# A minibinder against salmonid Zgc:92606

The binder covered a patch of Zgc:92606, a protein from Salmonidae, where a helix lies beside a strand. Aromatic and aliphatic side chains formed the middle of this surface, with polar and charged groups around them.

Target sequence: MDSQYQRSVPLEVRRAEGERVRAKHPDKIPIIVERAARSRAPDLDKKKYLVPSDLTVGQLCFLIRQRVSMRPEEALFFFVNNSLPPSSSPLSAVYEEHHEEDLFLYMTYSNESVYGA

Starting binder, 84 residues: NDDDGAGPNNVPRKEIRKFLRGMARHLSPKPRITEADYREARYLFKFYVEIMYPAVTEKRIEELADDFEAAFRREMRRIMRAKQ

Predicted structure:
């Protein structure tokens, strides 16, 4: 368990929430977005998101970047399972491949292009 | 129209201006801004409001998006003319 959300909320609670959200909003993807542990990027004030299934990784990155107070010249990279998903990928495709047992997709962001570096 | 948007069914004007500046910076390197670019900017703005301000109704999101798009078109035209 690498996620702050997973450390702070028991699996049964997370799964119940994921099941409820997926049932209520079948056209949406529940996502946890957190800063990578070693990143110097600013933290987010909100970690749990419900996003349209056809939103792309690149579009999500743009939106999170607007929320994070970063200088325009600073880079921001998004990771799923320690890999950079293609920016053109729809989140529905990333979700199908990478969602966890609690039915959330977990993504981390960093100012560096190599996870953990 | 500020009074019409009072309370939780609104987005601070400061936040809308910040989003507009971010989108303008994102698109300004392009030599031209197409209608598809404007549609995408409007879509992303609506979604940003939806996820960051969940109390805002869908009807209000459309009104805010209309205002955003008009302001954004004016700003991008100004930027593109200045690049001449």

The binder's first helix lay against Phe62, Leu63 and Gln66 of the target helix. Its second helix ran from Gln59, on that same target helix, across to the target's strand residues Tyr49, Val51 and Pro52.

The structures were computed and every outcome was inferred from them, with nothing measured. Each trial made one or more replacements in the template, meaning the best binder up to that point, and was judged against it.

## Trial 1: p.Glu40Asp

Glu40, on the binder's second helix, formed a hydrogen bond with target Gln59. Shortening it to aspartate was expected to reduce affinity. Asp40 kept the charge but held no steady contact with the target, probably because a side chain one methylene shorter could not reach the amide.

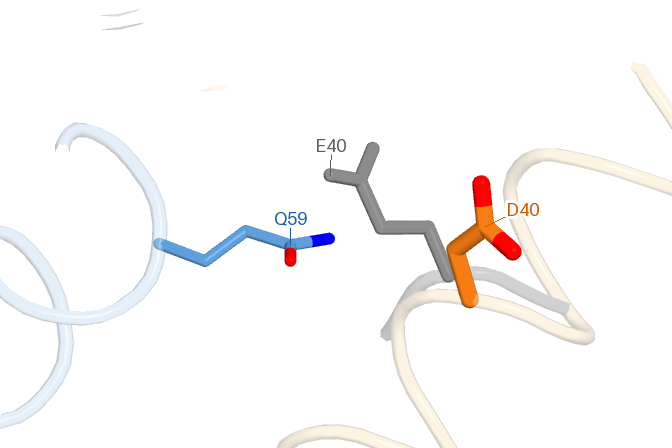
Binder p.Glu40Asp near target Gln59, with the old side chain in gray, the new one in orange and the target in blue. Here and below, any dashes link polar atoms that lie close in one sampled model; the discussion ignores those that don't recur across predictions.

## Trial 2: p.Leu44Ile

One turn along, binder Leu44 rested against target Gln59, Phe62 and Leu63. Predicted affinity fell with isoleucine in its place. Ile44 no longer touched Gln59, and binder Phe19 lost target Leu63. Branching closer to the backbone may have fitted the target helix less well.

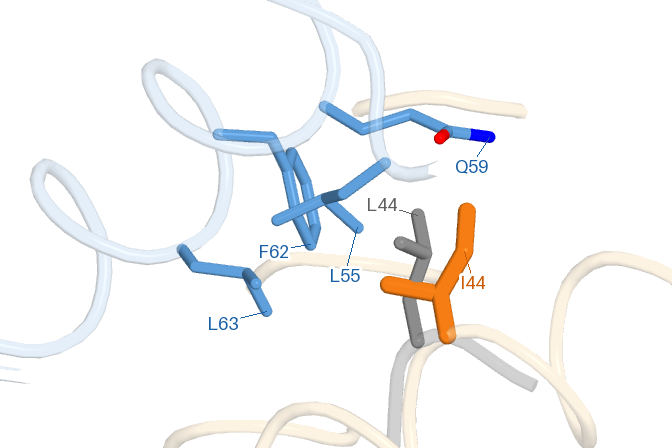
Binder p.Leu44Ile with target Leu55, Gln59, Phe62 and Leu63.

## Trial 3: p.Met23Trp

Met23, on the binder's first helix, leaned on target Phe62. Its replacement by tryptophan was expected to enhance affinity, and this variant became the template.

Trp23 still met Phe62, perhaps offering the ring a broader surface. Elsewhere, binder Glu15 gained a salt bridge to target Arg67, while binder His26 and Leu44 lost target Phe62 and Leu63, respectively. The benefit may therefore have been partly indirect.

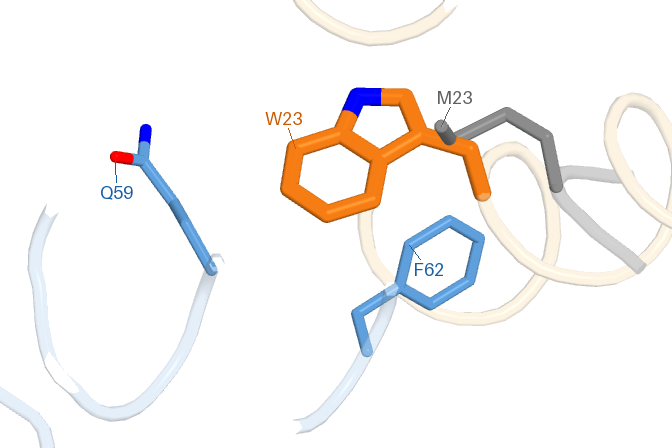
Binder p.Met23Trp beside target Gln59 and Phe62.

## Trial 4: p.Glu40Ile

Isoleucine took the place of binder Glu40, the hydrogen-bond partner of target Gln59. A large reduction in affinity was predicted. Ile40 found no lasting contact, and the bridge from binder Glu15 to target Arg67 disappeared. A hydrocarbon side chain cannot accept a hydrogen bond, which likely accounted for part of the cost.

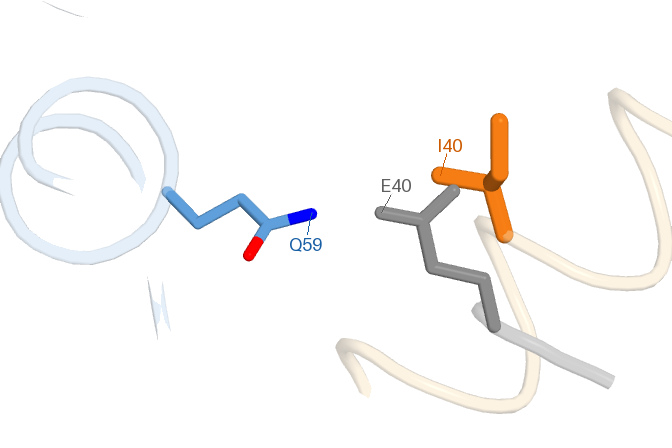
Binder p.Glu40Ile with target Gln59.

## Trial 5: p.Glu40His and p.Leu44Val

Two second-helix residues changed together, both of which met target Gln59 in the template: Glu40 through its hydrogen bond and Leu44 through packing. The pair was expected to reduce affinity sharply. The binder could not be placed on the target with confidence, so no new contacts could be read. Disturbing both partners of Gln59 was a plausible cause, but their shares could not be separated.

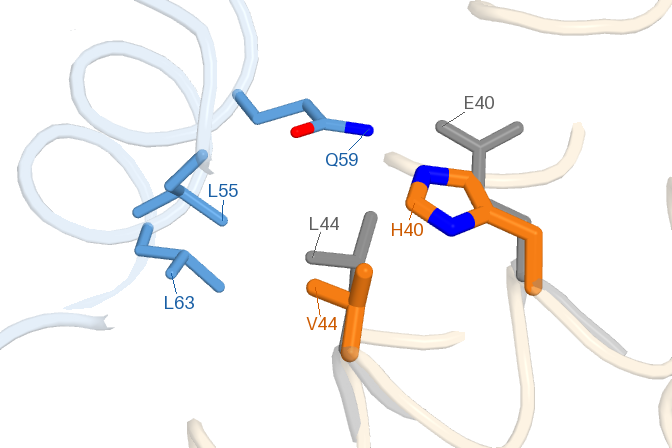
Binder p.Glu40His and p.Leu44Val, overlaid on the template's pose, with target Leu55, Gln59 and Leu63.

## Trial 6: p.Glu15Asp

From the binder's first helix, Glu15 made a salt bridge with target Arg67. Aspartate here was expected to reduce affinity. Asp15 had no stable partner on the target, suggesting that the charge was useful only on a side chain long enough to deliver it.

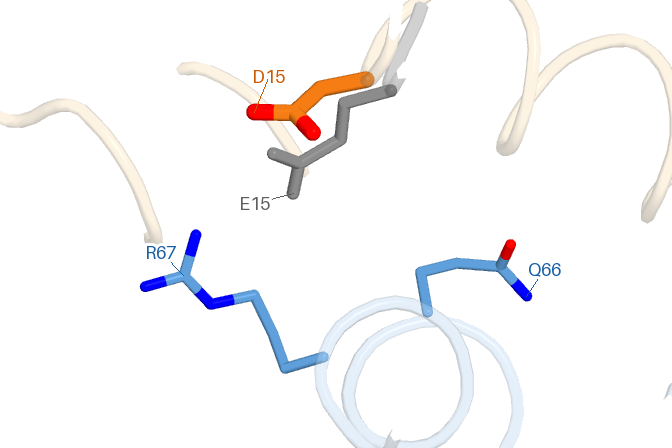
Binder p.Glu15Asp near target Gln66 and Arg67.

## Trial 7: p.Trp23Leu and p.Glu40Ser

Leucine replaced binder Trp23, which lay on target Phe62, and serine replaced binder Glu40, which bonded to target Gln59. Computed affinity dropped steeply. Leu23 still touched Phe62, but Ser40 made no steady contact, and binder Glu15 lost target Arg67. Serine was probably too short to reach Gln59, although the smaller residue at position 23 may also have contributed.

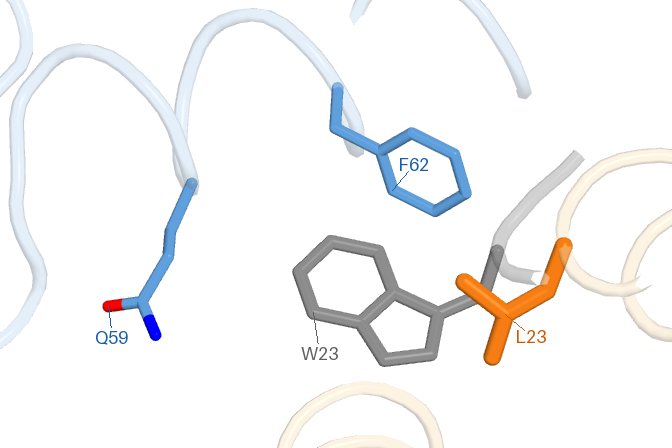
Binder p.Trp23Leu with target Gln59 and Phe62.

## Trial 8: p.Phe47Ala

Phe47, on the binder's second helix, pressed against target Val51, Pro52 and Leu63. Cutting it back to alanine was expected to enhance affinity, and the replacement joined Trp23 in the template.

Ala47 only grazed target Pro52, Leu55 and Leu63, but its neighbours gained contacts. Binder Tyr43 formed a hydrogen bond with target Asp54 and settled against Leu55, and binder Ile51 made a backbone hydrogen bond with target Lys46. The bulky ring may have been holding the second helix away from a better fit.

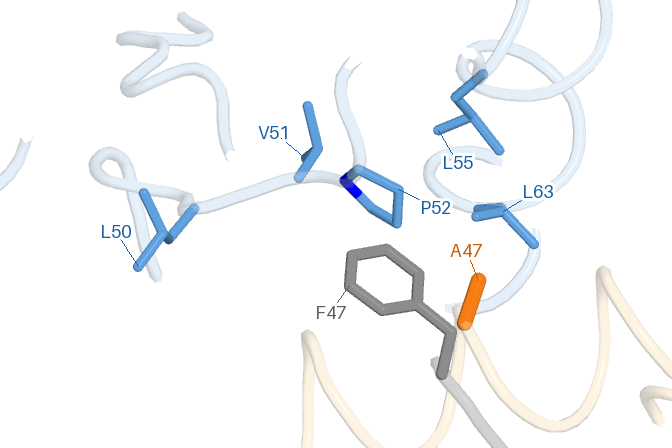
Binder p.Phe47Ala among target Leu50, Val51, Pro52, Leu55 and Leu63.

## Trial 9: p.Met52Gln

At the end of the binder's second helix, Met52 lay against target Tyr49 and Arg67. Glutamine, similar in length but polar, was expected to reduce affinity greatly. Gln52 stayed against Arg67 and even hydrogen-bonded to it, but it left Tyr49, and binder Glu15 lost its salt bridge. The new bond apparently could not repay the loss of nonpolar packing.

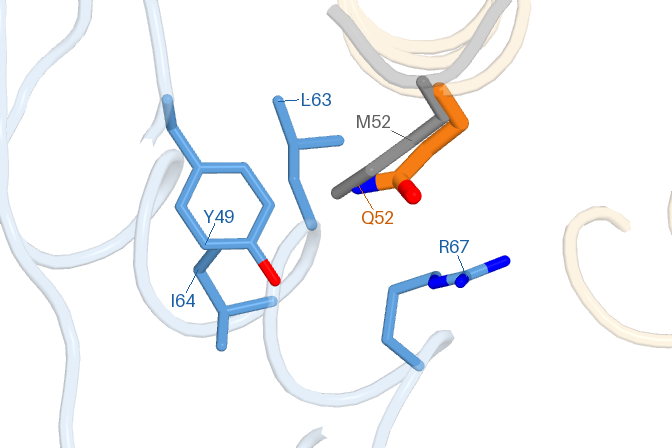
Binder p.Met52Gln with target Tyr49, Leu63, Ile64 and Arg67.

## Trial 10: p.Glu40Ala

Alanine removed the carboxylate through which binder Glu40 engaged target Gln59. The prediction was for reduced affinity. Ala40 had no persistent contact, and binder Tyr48 came away from target Arg67. Since alanine suits a helix and is unlikely to clash, the result pointed to the value of the glutamate's own interaction.

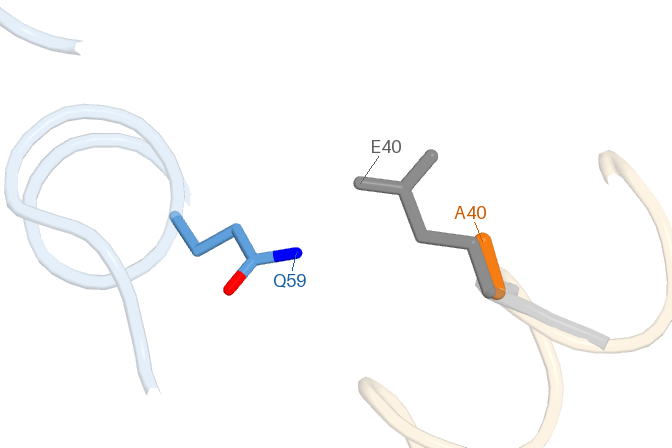
Binder p.Glu40Ala near target Gln59.

## Trial 11: p.Trp23Met and p.Met52Phe

Binder Trp23, against target Phe62, returned to methionine, while binder Met52, against target Tyr49 and Arg67, became phenylalanine. Together they were expected to enhance affinity, and both were carried forward with Ala47.

Phe52 kept both partners and added target Leu63 and Ile64. Met23 stayed on target Phe62, now joined by binder His26 and Leu44. Binder Lys18 gained a hydrogen bond to target Ser69, while the backbone bond to target Lys46 was lost. Fuller nonpolar packing by Phe52 was a reasonable explanation, but neither replacement was tested alone on this template.

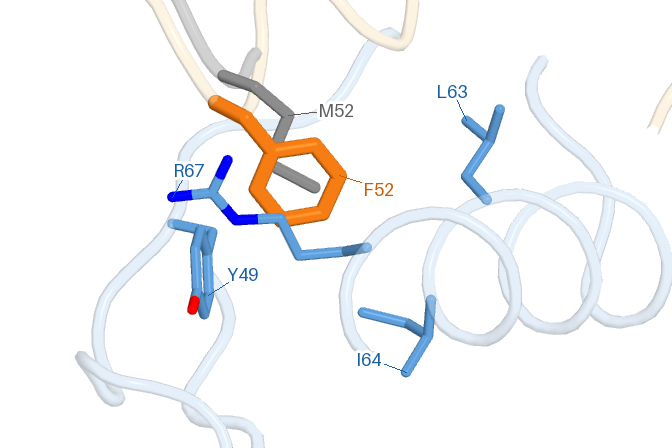
Binder p.Met52Phe with target Tyr49, Leu63, Ile64 and Arg67.

## Trial 12: p.Tyr48Lys

Tyr48, on the binder's second helix, spanned target Leu63, Gln66 and Arg67. With lysine there, affinity was expected to fall. Lys48 merely brushed Leu63, and binder Glu15, Phe19 and Arg25 lost target Arg67, Leu63 and Pro72, respectively. Extra contacts from binder Tyr43 to target Asp54 and Leu55 did not compensate. The likely trouble was trading a broad ring for a positive charge near Arg67.

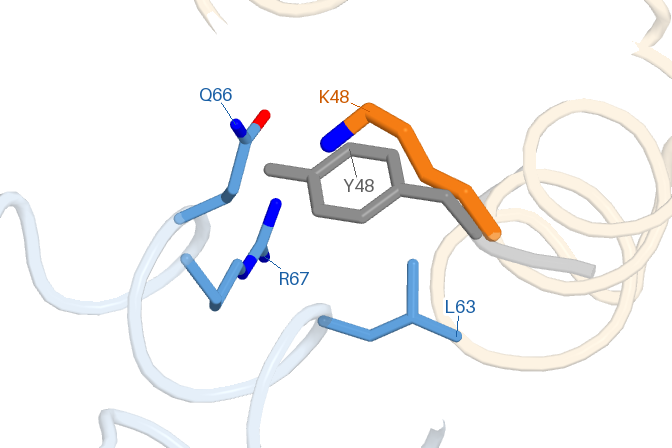
Binder p.Tyr48Lys beside target Leu63, Gln66 and Arg67.

## Trial 13: p.Phe19Leu

On the binder's first helix, Phe19 touched target Phe62, Leu63 and Gln66. Leucine left predicted affinity about the same, and the template was kept. Leu19 retained only Gln66, while binder Tyr43 gained a hydrogen bond to the backbone of target Leu55. Either the ring's additional contacts mattered little or the new bond offset their loss.

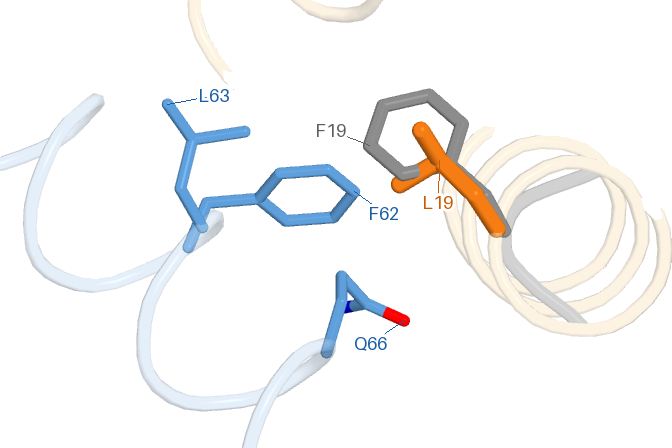
Binder p.Phe19Leu with target Phe62, Leu63 and Gln66.

## Trial 14: p.Tyr43Arg

Tyr43, on the binder's second helix, hydrogen-bonded to target Asp54 and rested on Leu55. No appreciable change in affinity was expected from arginine, and it was not adopted. Arg43 formed a salt bridge with Asp54 and a hydrogen bond to its backbone. Binder Ala47 gained packing against target Leu55, while binder Leu44 lost target Leu63. Charge pairing at this loop seemed a roughly even trade for the ring.

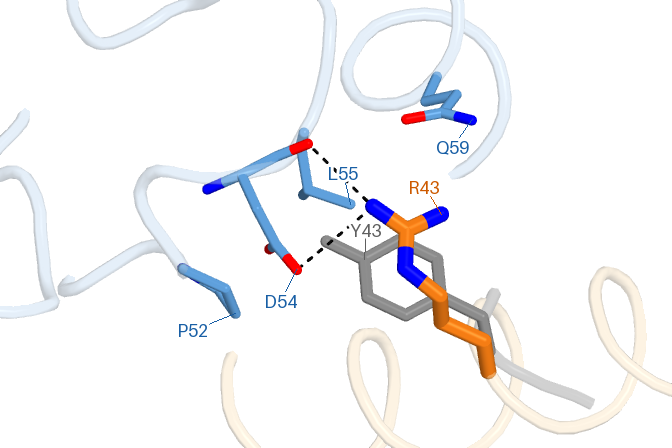
Binder p.Tyr43Arg near target Pro52, Asp54, Leu55 and Gln59.

## Trial 15: p.Lys18Thr

Lys18 reached from the binder's first helix to hydrogen-bond with Ser69 in a target loop. Threonine was expected to leave affinity essentially unchanged, so lysine stayed. Thr18 made only glancing contact with target Gln66 and Ser69. The lost bond was probably worth little, as is common at an interface edge where water competes.

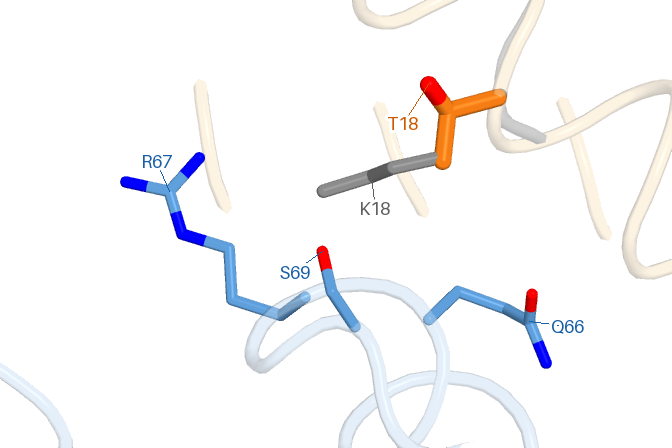
Binder p.Lys18Thr with target Gln66, Arg67 and Ser69.

## Trial 16: p.Lys18Arg

Binder Lys18, still bonded to target Ser69, was exchanged for arginine. Predicted affinity held about level, and the template stood. Arg18 preserved both the charge and the hydrogen bond, consistent with a position that tolerated quite different polar side chains.

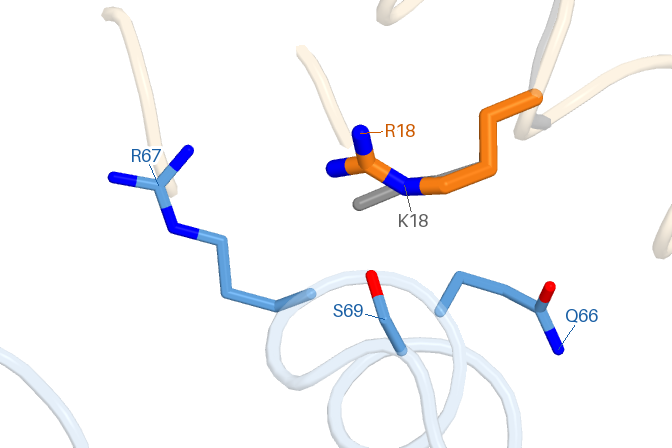
Binder p.Lys18Arg with target Gln66, Arg67 and Ser69.

## The best design and what the target wants

The best design was the template from trial 11: NDDDGAGPNNVPRKEIRKFLRGMARHLSPKPRITEADYREARYLFKAYVEIFYPAVTEKRIEELADDFEAAFRREMRRIMRAKQ

It differed from the start only by p.Phe47Ala and p.Met52Phe, since position 23 had returned to methionine. Together these replacements were expected to enhance affinity greatly over the start, and the interface was modelled with confidence.

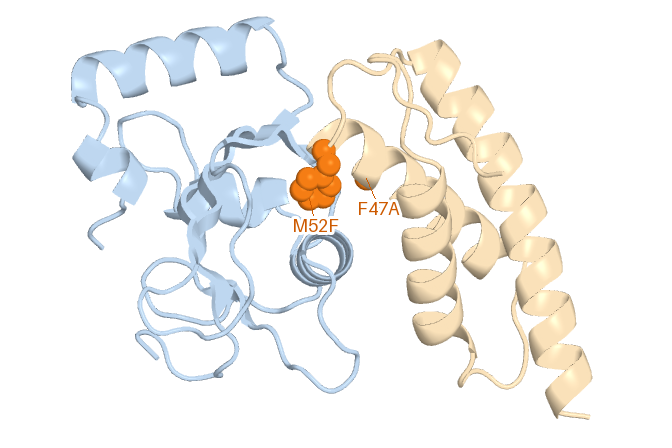
The final complex, with the target in pale blue, the binder in pale orange and the side chains that differ from the start as orange spheres.

The predictions favored broad nonpolar contact with the target helix and the neighbouring Tyr49. On the binder, that meant leucine at 44 against target Gln59, Phe62 and Leu63, tyrosine at 48 across Leu63, Gln66 and Arg67, and a large hydrophobe at 52, phenylalanine in the best design, reaching Tyr49 and Ile64. Binder position 23 covered target Phe62 with methionine or tryptophan, the latter preferred in the only direct comparison. At binder position 47, alanine was favored over a bulky ring.

Among polar contacts, the predictions favored the full reach of glutamate at binder positions 40 and 15, facing target Gln59 and Arg67, respectively. Binder positions 18, 19 and 43 tolerated the alternatives tried. The changes to avoid, as modelled, were shortening either glutamate, removing the carboxylate at 40, branching near the backbone at 44, placing lysine at 48 and putting a polar amide at 52.